Editing a minibinder against a DinB-like domain-containing protein

The target is a DinB-like domain-containing protein from Ktedonobacterales.

Target sequence: MVTERQALLQRYSQAYDEVRQALETFPRQAWHFKPAPHEWSIHEIIIHLADAEANGFIRIRKAIAEPGSTVGLYDQEQFAEQLHYPEQSPEDALNLFSLLRLTTYQLLTLLPESSWRNTVKHPENGELSLDDLLQTYTEHTLVHIAQMRNNVQLWEAQRNA

Starting binder sequence: MKKKLSNKEVKEIVRRAFDLILTEGEDDPDYALEIAKAEAVEEYGLSPEEAEDFKRRMYKVYD

Predicted structure:
């Protein structure tokens, strides 16, 4: 019998493989297409996945080791604008995402039940439990895979116009 | 165009899609997102333009 948390952990752990499998279906030519000037390309989304995962990596560890502590805001638009995403390596980002997700997953499997009620304070979202963080980062990967697929669809549409 | 959904509401719609994925045993995230969006259209009275805006918003609300 699988608990809701165990099912969520399984989805969480599968995220890297899901990203790789999705990317295998996307023509490499589509990776630099931006749906609009202010919207990200697939290339930029890949880099973002690594940076967002690094934030989650620390937030989860703070919930475990420093319960009740405050986590910082993360301005993903400023990261994308200021950190030269188009010039970064998607392969390096995918490898970083993979290791950040793997090591965090392994840590989560070691925790006693009592740890799952630990919280951190988010300046905008309020108090977030470890269960909330697990849900957030599992959902995050799903929505960005959907975003990348939407980009491919738009790229195909503009080629047929 | 004024956004109708708060960021919290956008996340709740995505959460609903995830609940469908976890409870159905069959895993098609795009289909689950479309179901959750259709439910939200009715619940919040969304126009077609607002429903399309939800799609763009869900990419941005995870900070």
């Amino acid at each position: 019998m699988v608990t809701e948390r165990q099912a969520l952990l399984q989805r969480y752990s599968q995220a890297y493989d899901e990203v790789r499998q999705a990317l295998e279906t996307f023509p490499r030519q589509a990776w630099h297409f931006k749906p609009a000037p202010h919207e990200w390309s697939i290339h930029e989304i890949i880099i973002h996945l690594a940076d967002a995962e690094a934030n989650g990596f620390i937030r989860i560890r703070k919930a475990i080791a420093e319960p009740g502590s405050t986590v910082g805001l993360y301005d993903q638009e400023q990261f994308a604008e200021q950190l030269h995403y188009p010039e970064q390596s998607p392969e390096d980002a995918l490898n970083l995402f993979s290791l950040l997700r793997l090591t965090t997953y392994q840590l989560l499997t070691l925790l006693p039940e009592s740890s799952w009620r630990n919280t951190v304070k988010h300046p905008e979202n309020g108090e977030l439990s470890l269960d909330d963080l697990l849900q957030t980062y599992t959902e995050h990967t799903l929505v960005h895979i959907a975003q990348m697929r939407n980009n491919v669809q738009l790229w195909e549409a503009q080629r047929n116009a | 165009m004024k956004k109708k959904l708060s960021n919290k509401e956008v996340k709740e719609i995505v959460r609903r899609a995830f609940d469908l994925i976890l409870t159905e045993g069959e895993d098609d995230p795009d289909y689950a997102l479309e179901i959750a969006k259709a439910e939200a259209v009715e619940e919040y009275g969304l126009s077609p333009e607002e429903a399309e805006d939800f799609k763009r918003r869900m990419y941005k609300v995870y900070d």

Every structure and binding outcome here is a computed prediction rather than a measurement.

Q: The starting binder is the first template, meaning the best design so far. How does it fare with Lys3Phe and Tyr59Lys?

A: The design ranks far lower. Loop position 3 has no stable contact either way. In helix 3, Lys59 still lies against the target's Gln147, but a flexible, charged chain may be a poor substitute for a ring. Nearby contacts alone do not explain so large a drop.

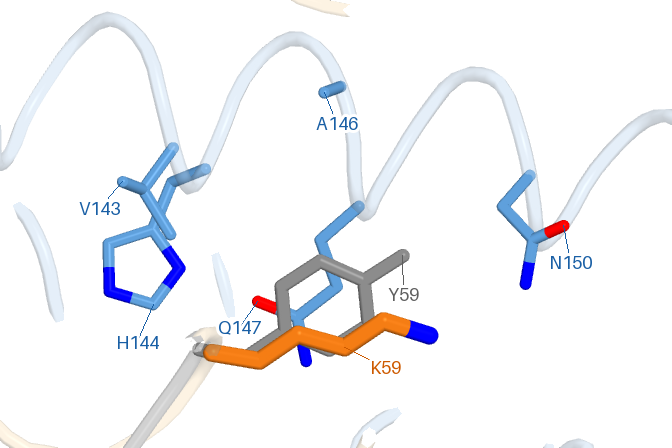
Tyr59Lys near the target's Val143, Gln147 and Asn150, with the old side chain gray, the new one orange and target residues blue. Dashes in these pictures mark polar contacts in a single prediction; the description keeps to bonds found in a majority of the models.

Q: What do Met58Trp and Asp63Asn do?

A: They rank lower. Met58, in helix 3, rests on the target's Val143, which the bulkier tryptophan only grazes. At the binder's tail, Asn63 keeps a backbone hydrogen bond to the target's Arg59 and adds bonds to Tyr74, His122, Glu124 and Asn125. The lost nonpolar fit may outweigh these gains.

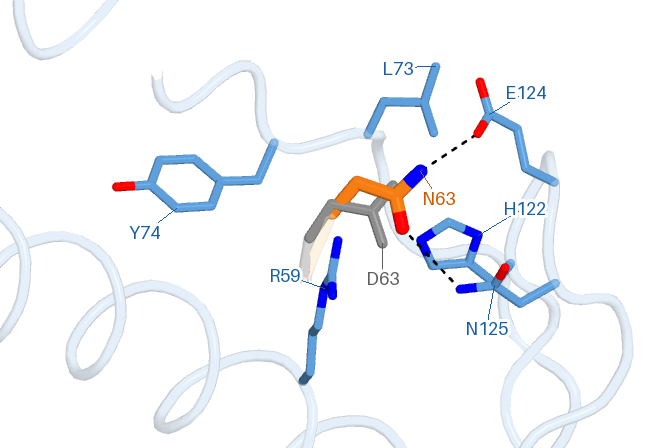
Asp63Asn with the target's Arg59, Tyr74, His122, Glu124 and Asn125.

Q: How do Val14Met and Asp30Glu compare with the template?

A: The ranking is about the same. In helix 1, Met14 largely gives up valine's contact with the target's Glu139 and Val143. In helix 2, the longer Glu30 keeps the salt bridge to the target's Arg149 and also reaches Ala146. The changes may offset each other, or both may matter little.

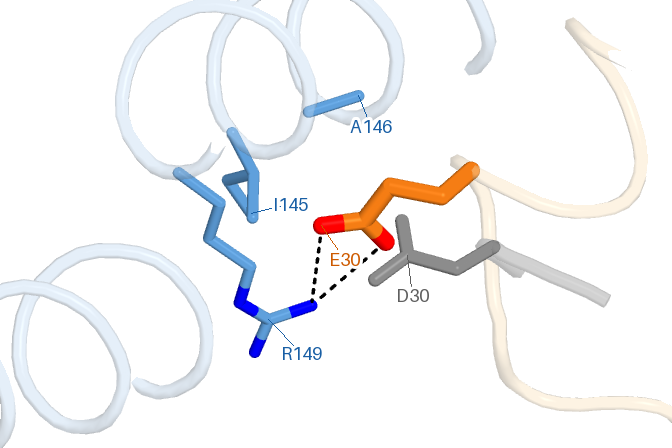
Asp30Glu beside the target's Ala146 and Arg149.

Q: What if Asp30Glu is paired with Phe18Ala?

A: This design ranks far lower. Phe18, in helix 1, nestles among the target's Leu8, Arg11, Thr138, Glu139 and Leu142, whereas alanine scarcely reaches the surface. Glu30 trades the salt bridge for a hydrogen bond to the target's Gln153. Since Asp30Glu was tolerated before, the missing ring is the likelier cause.

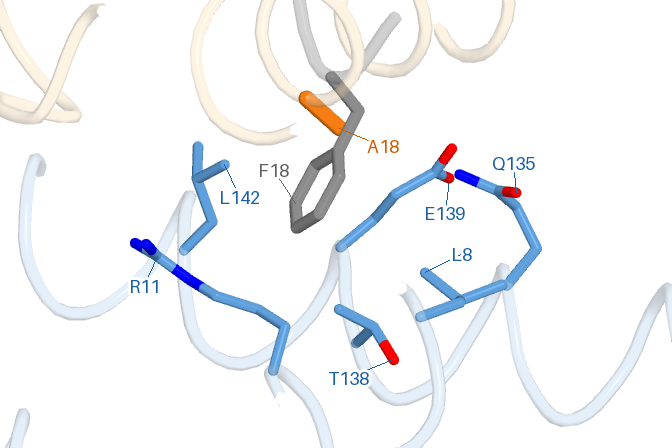
Phe18Ala among the target's Leu8, Arg11, Thr138, Glu139 and Leu142.

Q: Where do Ala17Gly and Asp30Thr place the binder?

A: Higher, and this design becomes the template. Position 17, in helix 1, makes no lasting contact before or after. Thr30 loses the salt bridge and only brushes the target's Ala146 and Arg149. Elsewhere, the binder's Phe18 shifts from the target's Leu8 to Val143, while its Leu22 meets Leu8. Helix 1 may sit better, but neither edit can take sole credit.

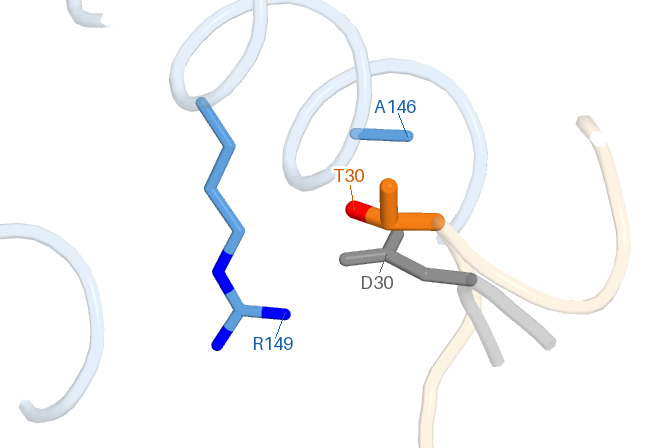
Asp30Thr beside the target's Ala146 and Arg149.

Q: What follows from Asp27Gln and Thr30Tyr?

A: The rank hardly moves. Gln27, in the loop after helix 1, keeps a backbone hydrogen bond to the target's Arg11 but lacks the charge for aspartate's salt bridge. Tyr30 spreads over the target's Ala146, Arg149 and Asn150 and hydrogen-bonds to Gln153. More contact brings no net gain here.

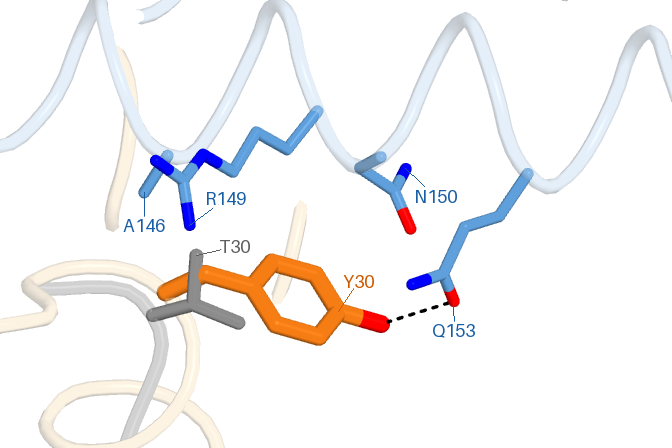
Thr30Tyr with the target's Ala146, Arg149, Asn150 and Gln153.

Q: How does the template respond to Phe18Tyr and Asp63Leu?

A: It drops far lower in rank. Tyr18 keeps the ring's contacts and hydrogen-bonds to the target backbone at Leu142 and Val143. In this template, Asp63 hydrogen-bonds to the target's His48, His140 and His144. Leucine cannot, and settles against Ala52, Tyr74, Tyr137 and His140. Either a hydroxyl in a nonpolar patch or the loss of a polar tail could be costly.

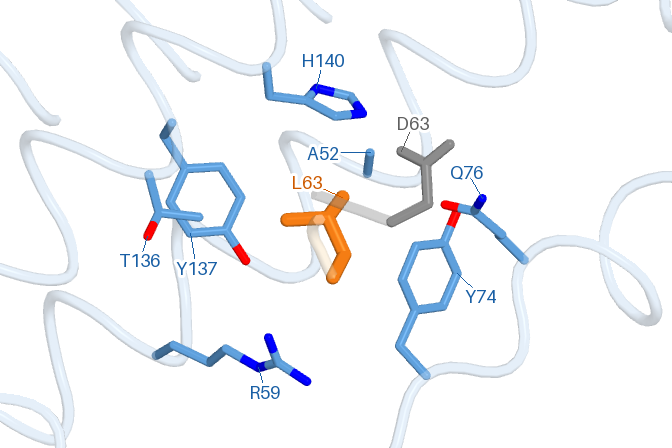
Asp63Leu with the target's Ala52, Arg59, Tyr74, Tyr137 and His140.

Q: What is the effect of Tyr59Lys with Lys60Asn?

A: The pair ranks far lower. Tyr59 now lies across the target's Ala146, Gln147 and Asn150, while lysine makes only glancing contacts. Next door in helix 3, Asn60 replaces a salt bridge to the target's Glu77 with a hydrogen bond to Gln76. Both designs with Tyr59Lys fall steeply, which suggests the tyrosine matters.

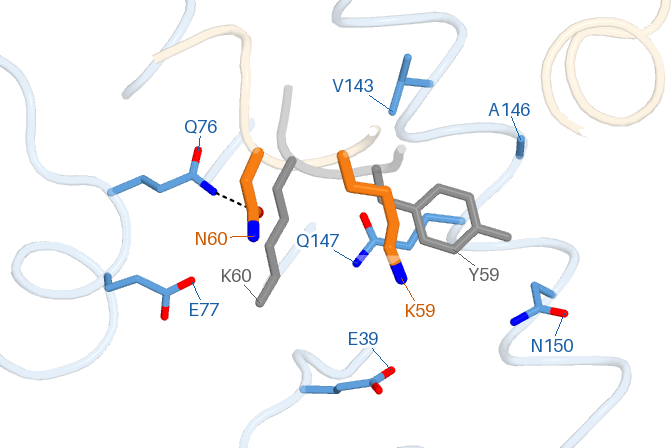
Tyr59Lys and Lys60Asn near the target's Gln76, Glu77, Ala146, Gln147 and Asn150.

Q: How do Leu33Ile and Tyr59Asn fare?

A: They rank lower than the template. Leu33, in helix 2, covers the target's Val143 and Ala146, but isoleucine, branching nearer the backbone, hardly reaches them. The small Asn59 retains only the target's Gln147. Both edits thin the cover over one target helix, a plausible reason for the decline.

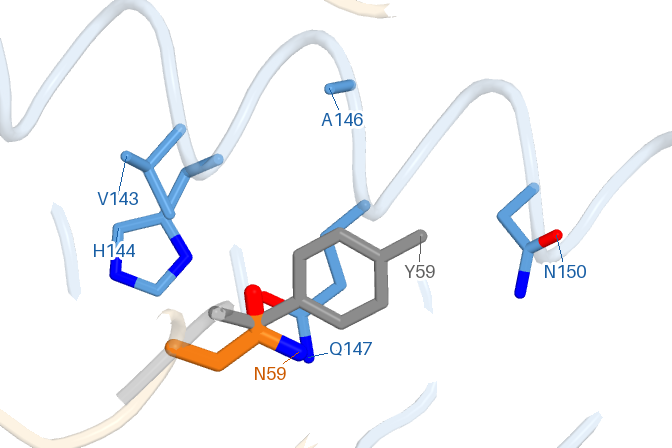
Tyr59Asn near the target's Ala146, Gln147 and Asn150.

Q: What happens with Lys55Thr and Tyr62Ser?

A: The result ranks far lower. In helix 3, the short Thr55 loses lysine's hydrogen bond to the target's Asn150. Tyr62, in the tail, fits against the target's Thr136, Glu139, His140 and Val143 and hydrogen-bonds to Glu139. Serine keeps only Val143, so the ring is probably the greater loss.

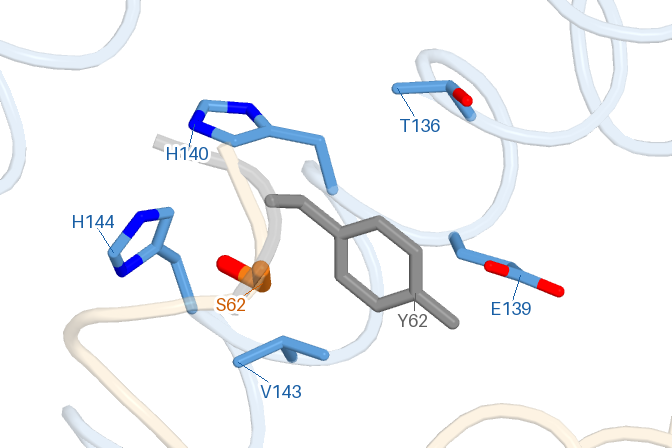
Tyr62Ser with the target's Thr136, Glu139, His140 and Val143.

Q: And Phe18Tyr together with Pro29Ser?

A: Their rank is far lower. Tyr18 loses contact with the target's Glu139 and Val143, and Ser29, in helix 2, loses proline's contact with Ile145. Both still meet the target's Leu142 and hydrogen-bond to its backbone. This greasy patch seems to favor nonpolar partners over hydroxyls.

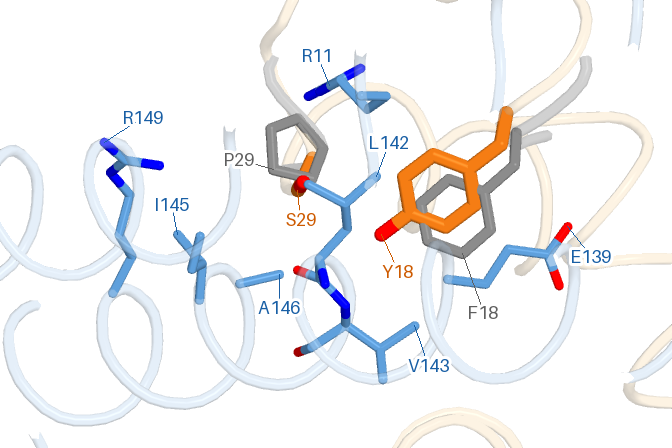
Pro29Ser and Phe18Tyr near the target's Glu139, Leu142, Val143 and Ile145.

Q: Where does a design with Asp28Pro and Tyr59Arg stand?

A: Far lower than the template. The edits remove the salt bridge from loop residue Asp28 to the target's Arg149, along with the ring at 59. The prediction finds no reliable placement for the binder, so the new contacts cannot be interpreted.

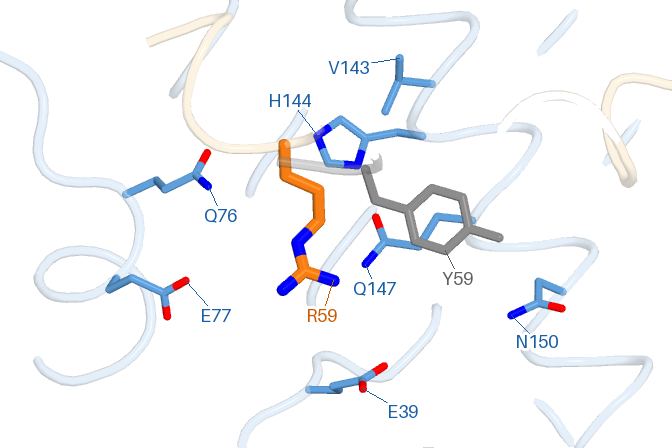
Tyr59Arg near the target's Glu39, Gln76, Glu77 and Gln147.

Q: What comes of Asp27Pro and Thr30Ser?

A: The design ranks about level with the template. Pro27 gives up its bonds to the target's Arg11, and Ser30 skims the target's Ala146 and Arg149 as threonine did. Both positions appear forgiving.

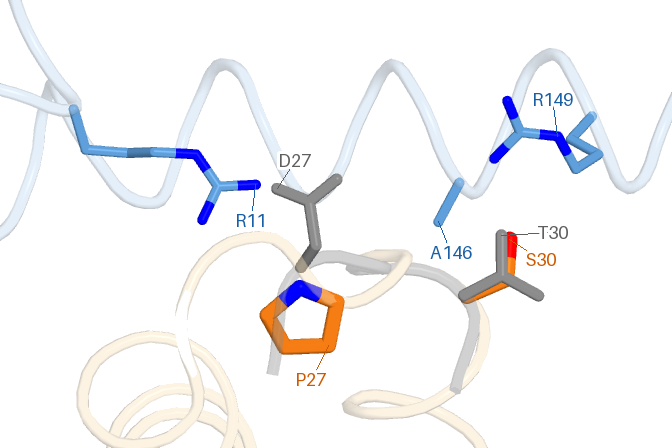
Asp27Pro and Thr30Ser with the target's Arg11, Ala146 and Arg149.

Q: How do Asp27Glu and Tyr62Asp rank?

A: They rank far lower. Glu27 makes only slight contact with the target's Arg11. Asp62 leaves tyrosine's site for the target's Tyr74 and Gln76, and the binder's Asp63 loses its bonds to His48 and His140. Because position 27 tolerates other edits, suspicion falls on Asp62, which lacks a ring and may be repelled by the target's Glu139.

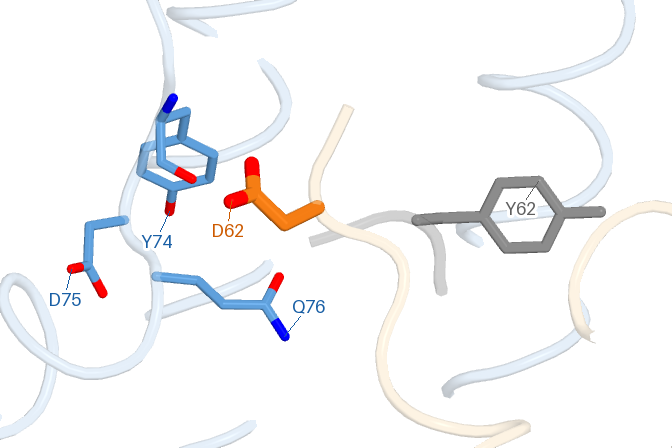
Tyr62Asp near the target's Tyr74, Asp75 and Gln76, with the old binder laid onto the new pose.

Q: What do Lys55Tyr and Arg56Met bring?

A: A far lower ranking. Tyr55 loses the hydrogen bond to the target's Asn150 and finds no other partner. Met56, also in helix 3, still touches the target's Glu39 but cannot form arginine's salt bridge. These long, positive side chains probably help secure the helix.

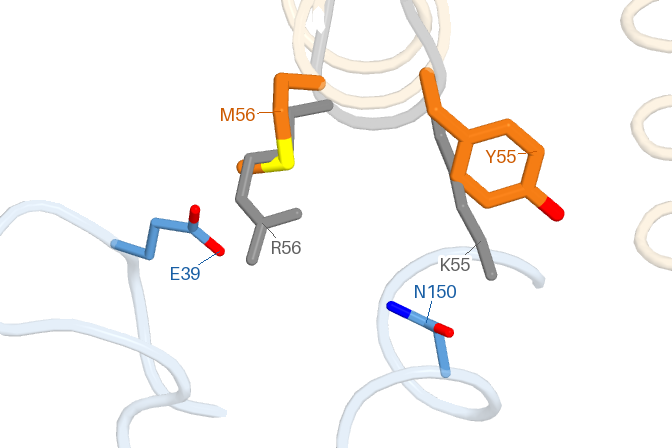
Arg56Met and Lys55Tyr with the target's Glu39 and Asn150.

Q: How does the binder do with Leu22Trp and Asp63Asn?

A: It ranks higher, and both edits pass into the template. In helix 1, Leu22 meets only the target's Leu8, while the broad Trp22 also covers Arg11 and Leu142. Asn63 leaves the target's His48, His140 and His144 to hydrogen-bond with Glu124 and, through its backbone, Arg59 and His122. Added nonpolar cover is a plausible gain, though neither edit is tested alone.

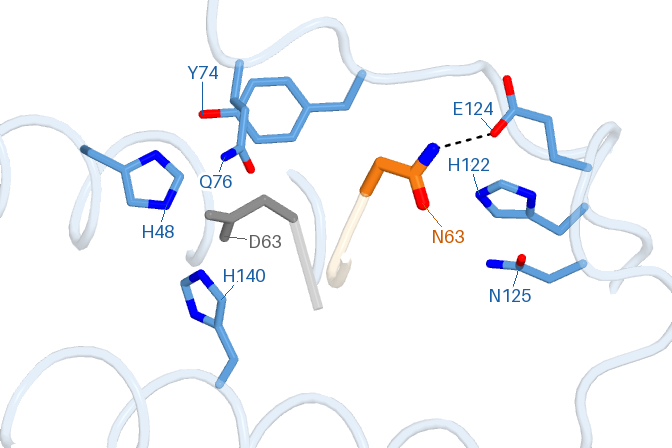
Asp63Asn with the target's His48, His122, Glu124 and His140.

Q: What is the outcome of Leu33Phe and Tyr62Phe?

A: The design falls far lower. Phe33 has little of leucine's contact with the target's Val143 and Ala146. Phe62 keeps tyrosine's packing but lacks the hydroxyl that bonds to the target's Glu139. The binder's Asp27 and Asp28 also lose their salt bridges. Shape at 33, the hydroxyl at 62, or both may be responsible.

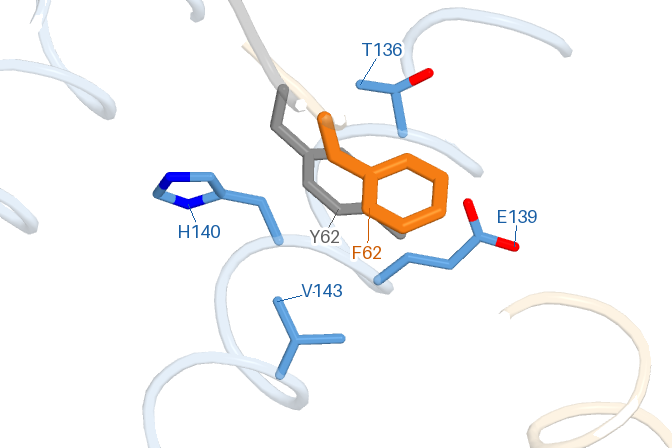
Tyr62Phe with the target's Thr136, Glu139, His140 and Val143.

Q: How do Arg15Ala and Asn63Gln compare?

A: The ranking is essentially unchanged. Ala15, in helix 1, loses the salt bridge to the target's Glu139 and most contact with Gln135. Gln63 keeps the backbone bond to the target's His122 and exchanges Arg59 and Glu124 for Gln76. The bridge seems dispensable, and either amide appears acceptable at the tail.

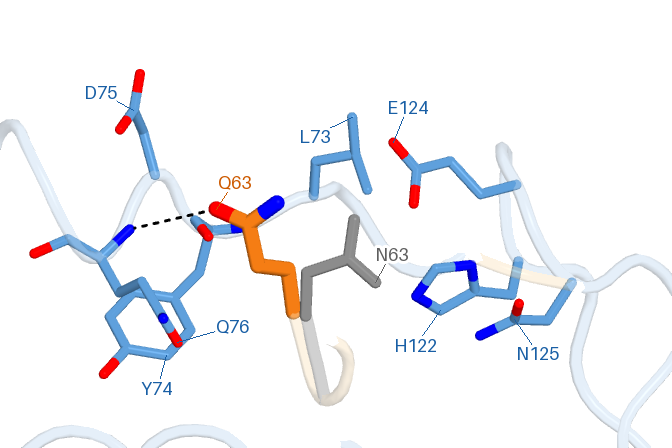
Asn63Gln with the target's Gln76, His122 and Glu124.

Q: What happens with Trp22Tyr and Tyr59His?

A: Together they rank far lower. Tyr22 keeps the target's Leu8 but moves from Arg11 and Leu142 to Thr138 and Glu139. His59 adds the target's Val143 and His144 and a hydrogen bond to Gln147, while the binder's Lys60 loses its salt bridge to Glu77. Smaller rings may fill these sites less well despite the new contacts.

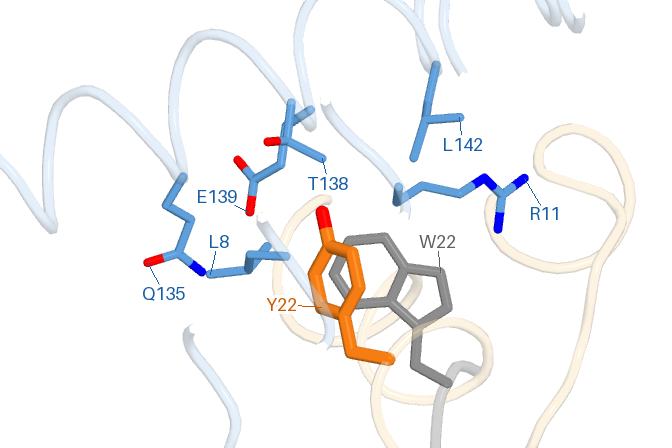
Trp22Tyr with the target's Leu8, Arg11, Thr138, Glu139 and Leu142.

The best design carries Ala17Gly, Leu22Trp, Asp30Thr and Asp63Asn. It ranks far higher than the start, with a confidently predicted interface.

Final binder sequence: MKKKLSNKEVKEIVRRGFDLIWTEGEDDPTYALEIAKAEAVEEYGLSPEEAEDFKRRMYKVYN

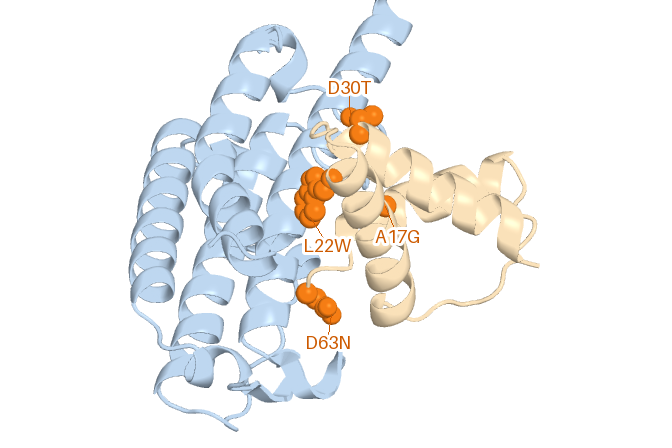
The final complex, with the target pale blue, the binder pale orange and side chains that differ from the start as orange spheres.

The predictions favor nonpolar cover over the target's Leu142, Val143 and Ala146, supplied by the binder's Phe18, Pro29 and Leu33, with a large ring such as Trp22 extending it to Leu8 and Arg11. They also favor tyrosine at binder position 59, against the target's Gln147, and at 62, where the ring meets His140 and the hydroxyl bonds to Glu139.

Around this core, they favor keeping the binder's positive Lys55, Arg56 and Lys60 facing the target's Asn150, Glu39 and Glu77, Asp28 facing Arg149, and a polar residue at 63. Binder positions 15, 27 and 30 look flexible. Since all edits came in pairs, each preference is an inference, but the predictions argue against shrinking or adding a hydroxyl to Phe18, reshaping Leu33, or replacing Tyr59 or Tyr62, even when the replacement offers new hydrogen bonds.